The target is a Mut7-C RNAse domain-containing protein from Methanomicrobiales.

Target sequence: MSPRSTEQSPRRFLTDRMLGTLTRYLRFMGYDTMSANSLSPGNTREDTLLLDIASKDDRILLTRDRELARRGGAQAVYIASEDVMEQVRQVAPASGSSSPGSG

Starting minibinder: SDEEEFFRELERKASPEILRRVRRFLRDSEDALRDEYRRGELSEEKFEKEVEQNADLIVEFLEERGIRIDKEKILRAVREIFRKVMQ

In silico complex, binder last:
Amino acid sequence: MSPRSTEQSPRRFLTDRMLGTLTRYLRFMGYDTMSANSLSPGNTREDTLLLDIASKDDRILLTRDRELARRGGAQAVYIASEDVMEQVRQVAPASGSSSPGSG
Amino acid sequence: SDEEEFFRELERKASPEILRRVRRFLRDSEDALRDEYRRGELSEEKFEKEVEQNADLIVEFLEERGIRIDKEKILRAVREIFRKVMQ
Repeated sequence: MSPRSTEQSPRRFLTDRMLGTLTRYLRFMGYDTMSANSLSPGNTREDTLLLDIASKDDRILLTRDRELARRGGAQAVYIASEDVMEQVRQVAPASGSSSPGSG
Repeated sequence: SDEEEFFRELERKASPEILRRVRRFLRDSEDALRDEYRRGELSEEKFEKEVEQNADLIVEFLEERGIRIDKEKILRAVREIFRKVMQ
């Protein structure tokens, strides 16, 4: 398996409805970020839809729902902090780069 | 005004692209706060938190690009812009 530290694609995100402020901040920082707020409300299968969109559209699902994040595995990140600046640091630790182990 | 002072300095120090990006961000934040205000969901505590967070993010964004503007100047500008939401 070859290292890929010399080539990076911008990370693309899908945020759940609870992460409106994070969505705006990630977009400001230049990340392509889709919001679940663009989907019809009241869909009892929304969690499955979000996972499907994330997979098919190659986006990292960001969610405050622990079970949804678990279901998403590598395609999802659980956002525990209520501090949006900590949320940003967790998923976008530095502009234009990606570091292993940064949260 | 505090808003004018900040944008005059930003225009002097930053590219037009960076200037447009910061203006867009603050407009989007203002719109989000206006929606919260109309729904009765914007407390004074939440308002001040949003001001601080927007200013912090702008400072970080600019510093990564080699641009230094005093955080207090940015805070005053952001607060002035966001206060229009409640008028």

Every structure and binding effect here comes from computation rather than experiment.

## Round 1

We begin with E50->I + E60->V in the binder's third helix, a pair predicted to be harmless. Isoleucine gives up E50's salt bridge to target R24, while position 60 goes from grazing target M85 to grazing M29. Binder F61 also gains contact with M29. The salt bridge seems dispensable in this setting, but with no clear gain we keep the starting design.

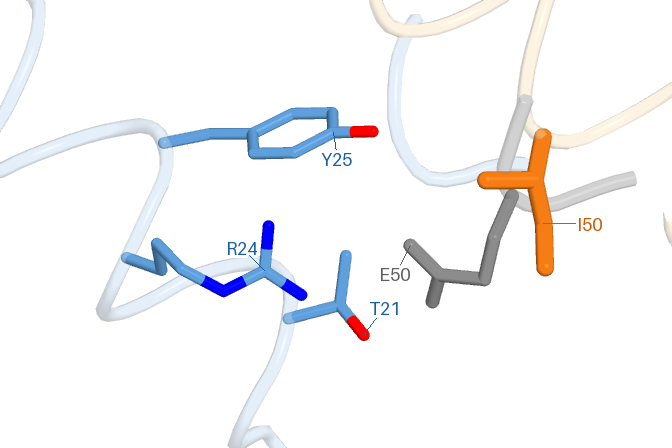
E50->I near target T21, R24 and Y25, with the old side chain gray, the new one orange and target residues blue. In every panel, a dashed line is a polar contact in that particular model; a bond that most other predictions lack is treated as absent in the text.

## Round 2

With E50->L + Q53->R + D56->N + E64->M, all in helix 3, predicted binding is weaker. The salt bridge goes again, position 53 leaves target Y25 for V84, M64 reaches target M29, and position 56 stays out of contact. Since losing the bridge was tolerated before, the departure from Y25 is a plausible cost.

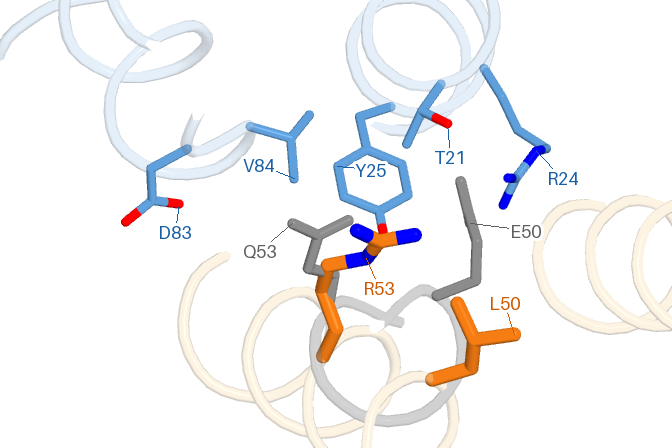
Q53->R and E50->L with target T21, R24, Y25, D83 and V84.

## Round 3

E50->I + L57->M + F61->Y + R65->I is expected to hurt badly. Yet methionine keeps L57's contacts with target Y25 and F28 and adds M29 and M85, while tyrosine still rests against F28. Neither I50 nor I65 holds onto the target. These contacts don't explain the drop, and touching more residues need not mean fitting better.

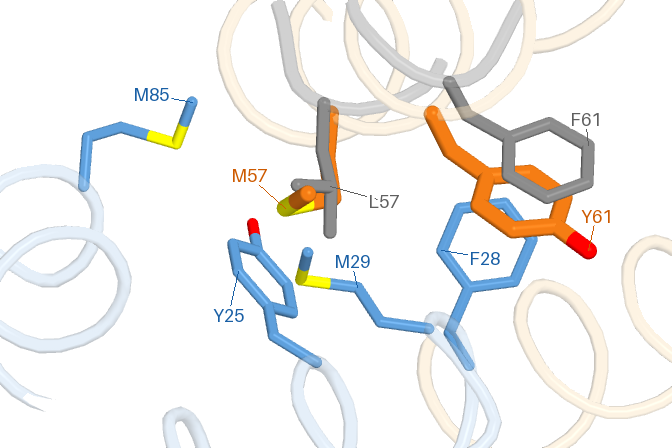
L57->M and F61->Y beside target Y25, F28, M29 and M85.

## Round 4

Next is D28->K + E50->D + N54->M + R65->W, predicted to bind far worse. The variant cannot be placed reliably on the target. Binder D28, in helix 2, and E50 both lay against target R24, so a positive lysine and a shorter acid may suit that arginine poorly. The other edits could contribute too.

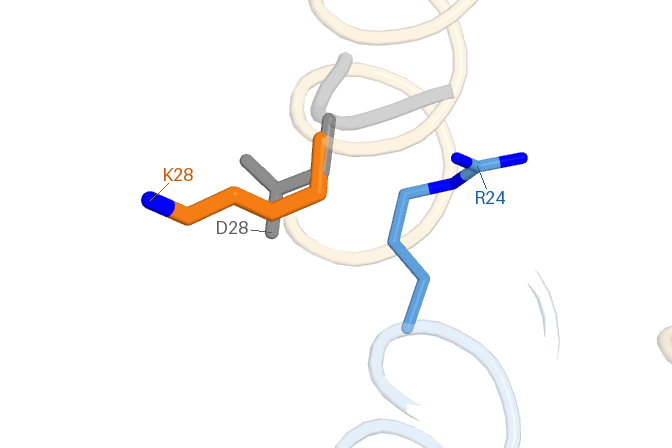
D28->K near target R24, with the variant laid onto the earlier design's pose.

## Round 5

Predicted binding is much weaker for R21->V + Q53->L + L57->F + E64->L, and no dependable binding arrangement emerges. Binder R21, in helix 2, lay against target F28 and hydrogen-bonded to its backbone, a bond valine's side chain cannot make. Phenylalanine at 57 may also crowd target Y25 and F28.

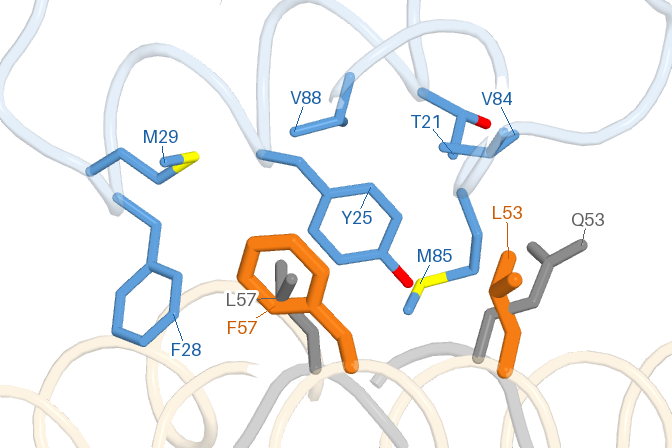
L57->F and Q53->L among target T21, Y25, F28, M29, V84, M85 and V88.

## Round 6

E17->R + E60->D is predicted to be helpful. Position 17, in helix 2, has no lasting contact before or after, and the shorter acid at 60 loses its faint touch on target M85. Binder Q53 now meets M85 instead. A subtle repacking is possible, but the contacts offer no clear cause. We carry both edits forward in the best design so far.

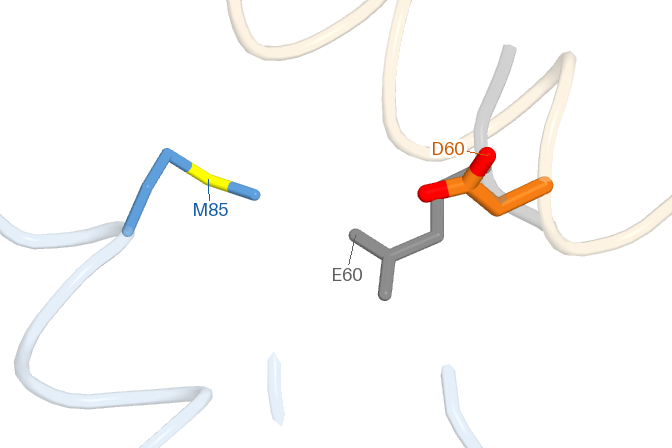
E60->D near target M85.

## Round 7

On this new base, R21->E + D28->Y + E50->A + L57->R is predicted to be very harmful, and its position on the target is uncertain. In the best design so far, L57 nestles among target Y25, F28 and M29, a greasy setting that probably disfavors a charge. Alanine also cannot make the hydrogen bond E50 now forms with target Y25.

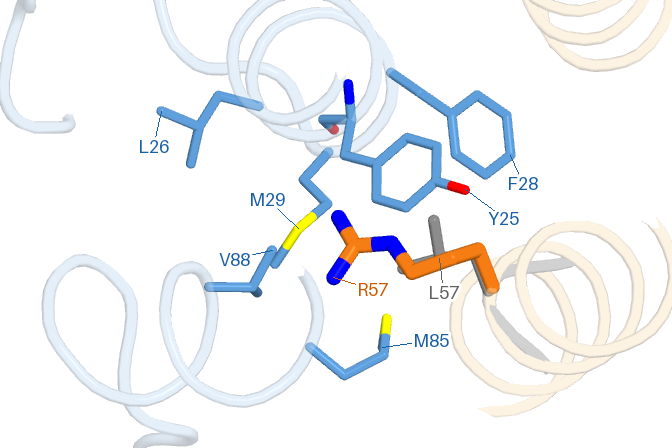
L57->R laid onto the earlier pose, among target Y25, L26, F28, M29, M85 and V88.

## Round 8

V22->T + F61->Y is expected to hurt a great deal. Both binder positions meet target F28, from helices 2 and 3, and each edit introduces a hydroxyl. Y61 stays against the ring, but T22 only skims it. Binder E50 and Q53 lose their hydrogen bonds to target Y25, and A32 leaves R24. This suggests F28 prefers nonpolar neighbors.

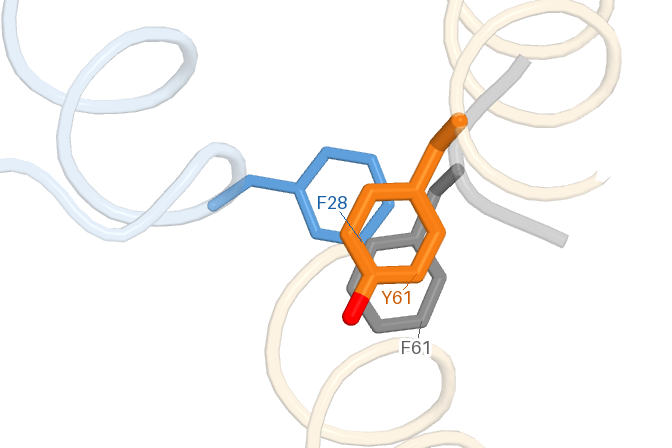
F61->Y against target F28.

## Round 9

The combination F25->V + S29->N + E50->R + L57->F is predicted to bind much worse, with no trustworthy placement. Binder F25, in helix 2, covered target Y25 and F28, and valine is probably too small to replace it. Binder S29's hydrogen bond to target R24 is also at risk, and R50 could repel that arginine.

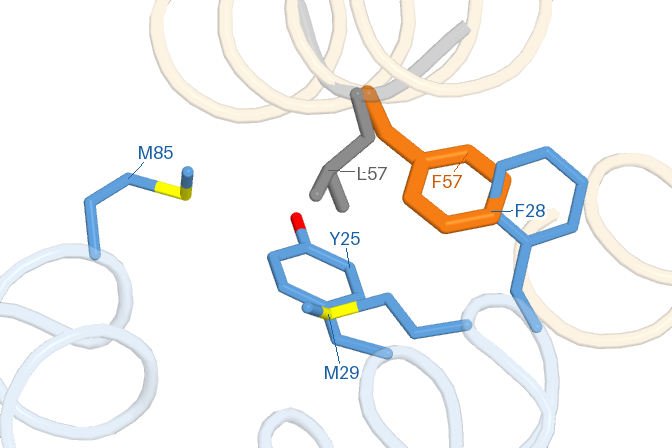
L57->F laid onto the earlier pose, beside target Y25, F28, M29 and M85.

## Round 10

For V22->I + F25->H + E50->Q + L57->E, predicted binding is far weaker. We get no reliable complex to inspect. Binder V22, F25 and L57 all touched target F28, and two of them become polar or charged. Burying glutamate there would mean shedding its water, a likely penalty.

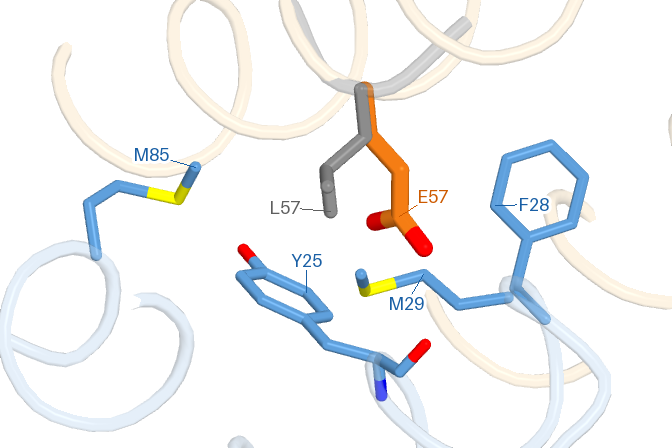
L57->E laid onto the earlier pose, facing target Y25, F28, M29 and M85.

## Round 11

F25->Y + Q53->V is predicted to be strongly harmful. The binder's new tyrosine keeps target Y25 and F28 and adds R24. Valine still touches target Y25 and M85 but lacks glutamine's hydrogen bond to Y25, and binder L57 slips off M29. The missing bond or the added hydroxyl could be responsible.

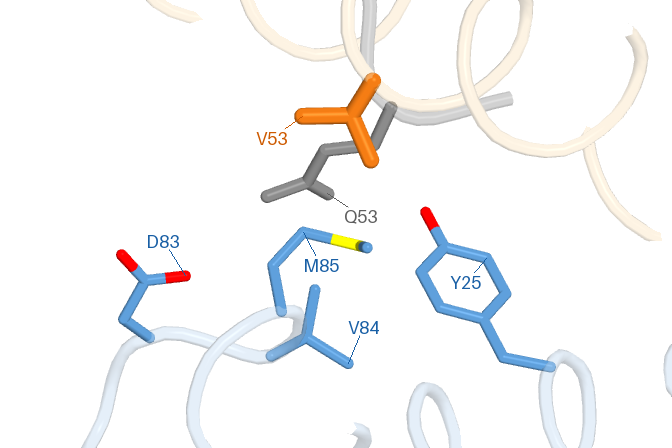
Q53->V with target Y25, D83, V84 and M85.

## Round 12

Now take R21->E + V22->N + L57->A + F61->I, which is expected to hurt severely. Glutamate loses R21's bond to the backbone of target F28, and polar asparagine sits against that ring. Alanine no longer reaches target M29, though I61 does. Binder E50 and Q53 also lose their bonds to target Y25. The nonpolar shell around F28 is probably too thin.

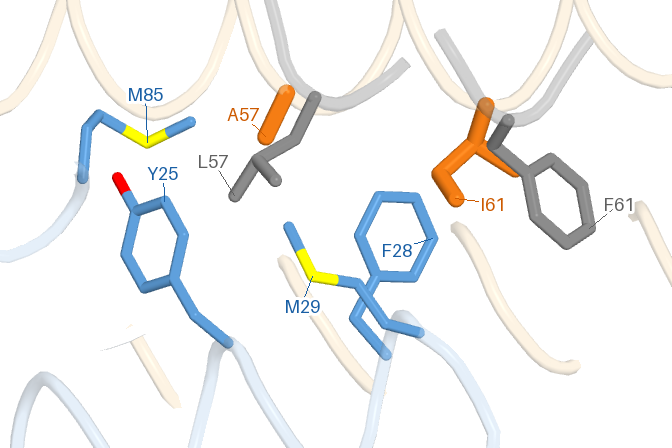
L57->A and F61->I near target Y25, F28, M29 and M85.

## Round 13

V22->I + D28->Y + Q53->T + I58->A is predicted to bind far worse, leaving the binder without a credible placement. I58, in helix 3, pressed against target F28, so alanine may leave a hole. Threonine may also be too short to span target Y25 and M85 as glutamine did.

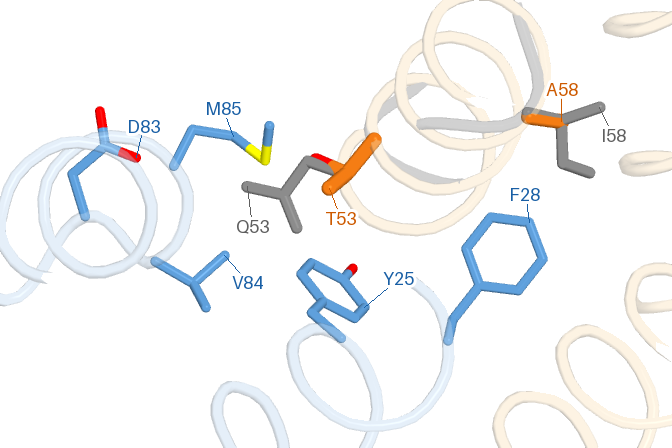
Q53->T and I58->A laid onto the earlier pose, with target Y25, F28, D83, V84 and M85.

## Round 14

Predicted binding is much weaker with V22->A + E50->Y. Alanine hardly reaches target F28. Tyrosine replaces E50's hydrogen bond to target Y25 with glancing contacts at T21 and Y25, and binder S29 loses its bond to R24. As in round 8, a looser hold on F28 from position 22 accompanies the drop, though neither round isolates it.

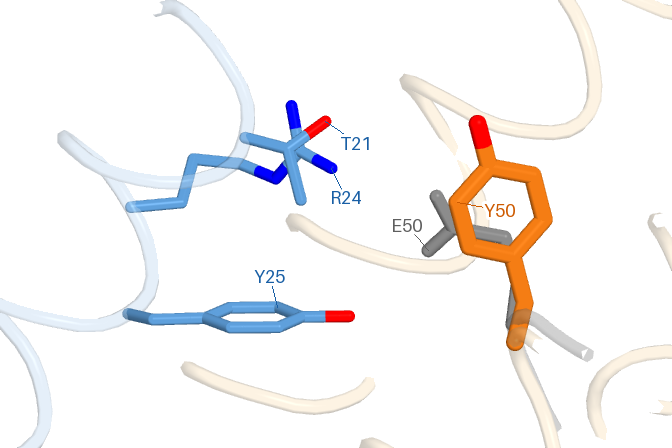
E50->Y beside target T21, R24 and Y25.

## Round 15

R21->H + F25->V + E50->Q + L57->Q is predicted to be very harmful, and how it would sit is unresolved. Binder R21, F25 and L57 all bordered target F28. Shrinking the phenylalanine while making position 57 polar plausibly strips away much of that ring's nonpolar cover.

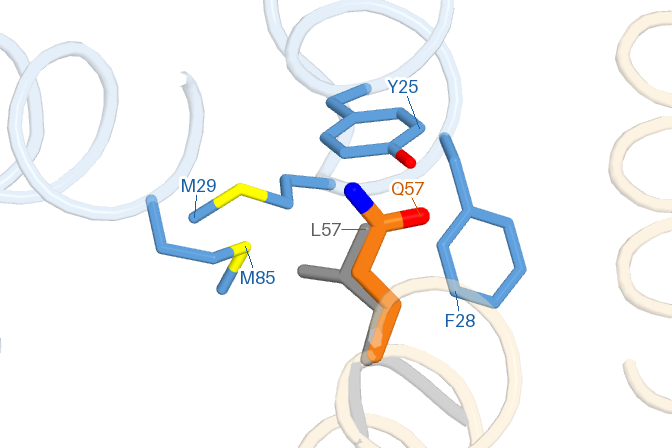
L57->Q laid onto the earlier pose, near target Y25, F28, M29 and M85.

## Round 16

The helix 2 pair F25->H + A32->F is expected to hurt greatly. Histidine retains target Y25 and F28 and adds R24, while F32 touches target G20 as well as R24. Helix 3 rearranges its contacts: E50 trades target Y25 for T21 and R24, N54 gains a backbone hydrogen bond with Y25, and Q53 loses its Y25 bond and M85 contact. The new bonds may not repay a more polar ring at 25 or extra bulk at 32.

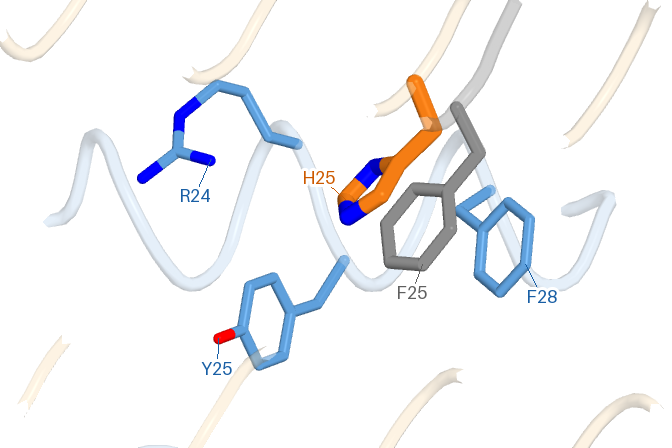
F25->H with target R24, Y25 and F28.

## Round 17

With S29->W + Q53->L, predicted binding is far weaker and no convincing complex forms. The binder's serine hydrogen-bonded to target R24, and its glutamine to target Y25. Leucine cannot supply such a bond, and tryptophan may be too bulky for the serine's place.

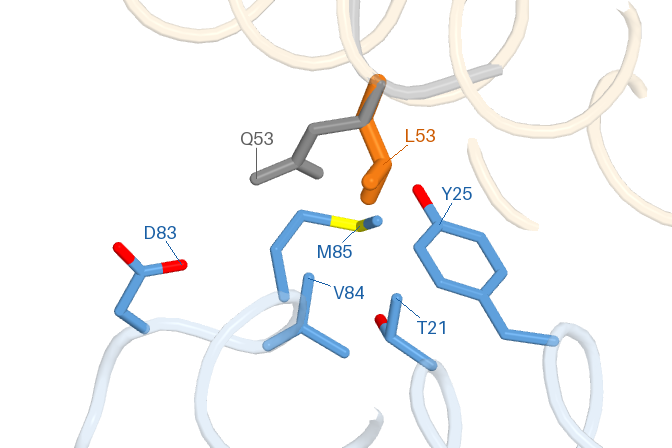
Q53->L laid onto the earlier pose, with target T21, Y25, D83, V84 and M85.

## Round 18

D56->A + L57->I + F61->V + E64->Q, all in helix 3, is predicted to bind better. The binder shifts on the target. I57 keeps target Y25 and F28 and trades M29 for V84, while V61 meets Y25 as well as F28. A56 and Q64 brush target M85 and M29, respectively.

Elsewhere, binder D60 gains a hydrogen bond to target Y25, R17 reaches G103, and F25 trades Y25 for R24. Binder R21 loses its backbone bond to F28, and A32 leaves R24. Compact, branched side chains may let helix 3 settle more snugly, though no single edit can take the credit. We keep all four.

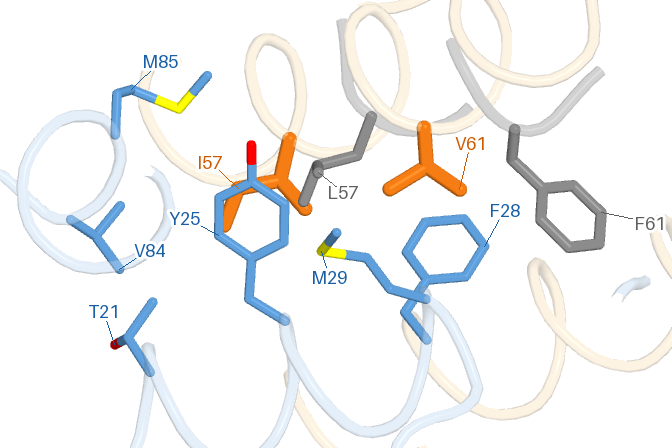
L57->I and F61->V among target T21, Y25, F28, M29, V84 and M85.

## What the target wants

The best design overall carries E17->R + D56->A + L57->I + E60->D + F61->V + E64->Q. It has a confidently modelled interface and is predicted to bind far better than the start.

Final sequence: SDEEEFFRELERKASPRILRRVRRFLRDSEDALRDEYRRGELSEEKFEKEVEQNAAIIVDVLEQRGIRIDKEKILRAVREIFRKVMQ

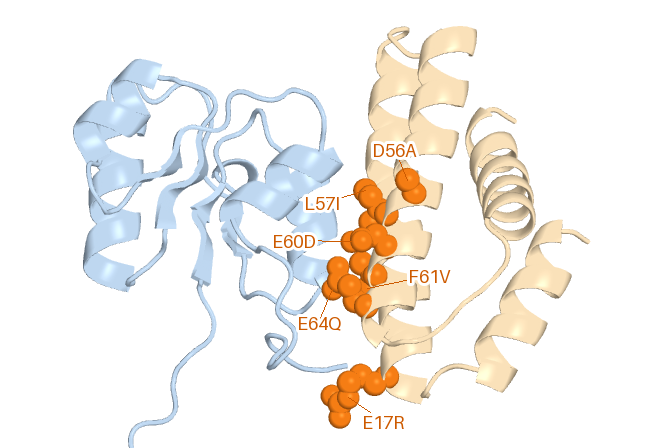
The whole final complex, with the target pale blue, the binder pale orange and side chains that differ from the start as orange spheres.

The predictions favor a close, nonpolar enclosure for target F28 and neighboring Y25. From helix 2, the binder offers valine at 22, phenylalanine at 25 and R21, whose long side chain lies against F28. From helix 3, it offers branched aliphatic residues at 57, 58 and 61.

Around that core, the favored design keeps polar partners. Binder S29 hydrogen-bonds to target R24 with D28 alongside, D60 bonds to Y25, and R65 bonds to the backbone of M29. Binder Q53 rests against target T21 and V84, and every variant replacing it is predicted to bind worse. The starting salt bridge from position 50 appears optional.

Since the edits always come in groups, the cautions are inferences. The predictions argue against polar or smaller residues at binder positions 22 and 25, alanine at 58, tyrosine at 61, and bulky rings at 29 or 32. At 57 they favor leucine or isoleucine over charged, polar, tiny, aromatic or long, flexible side chains.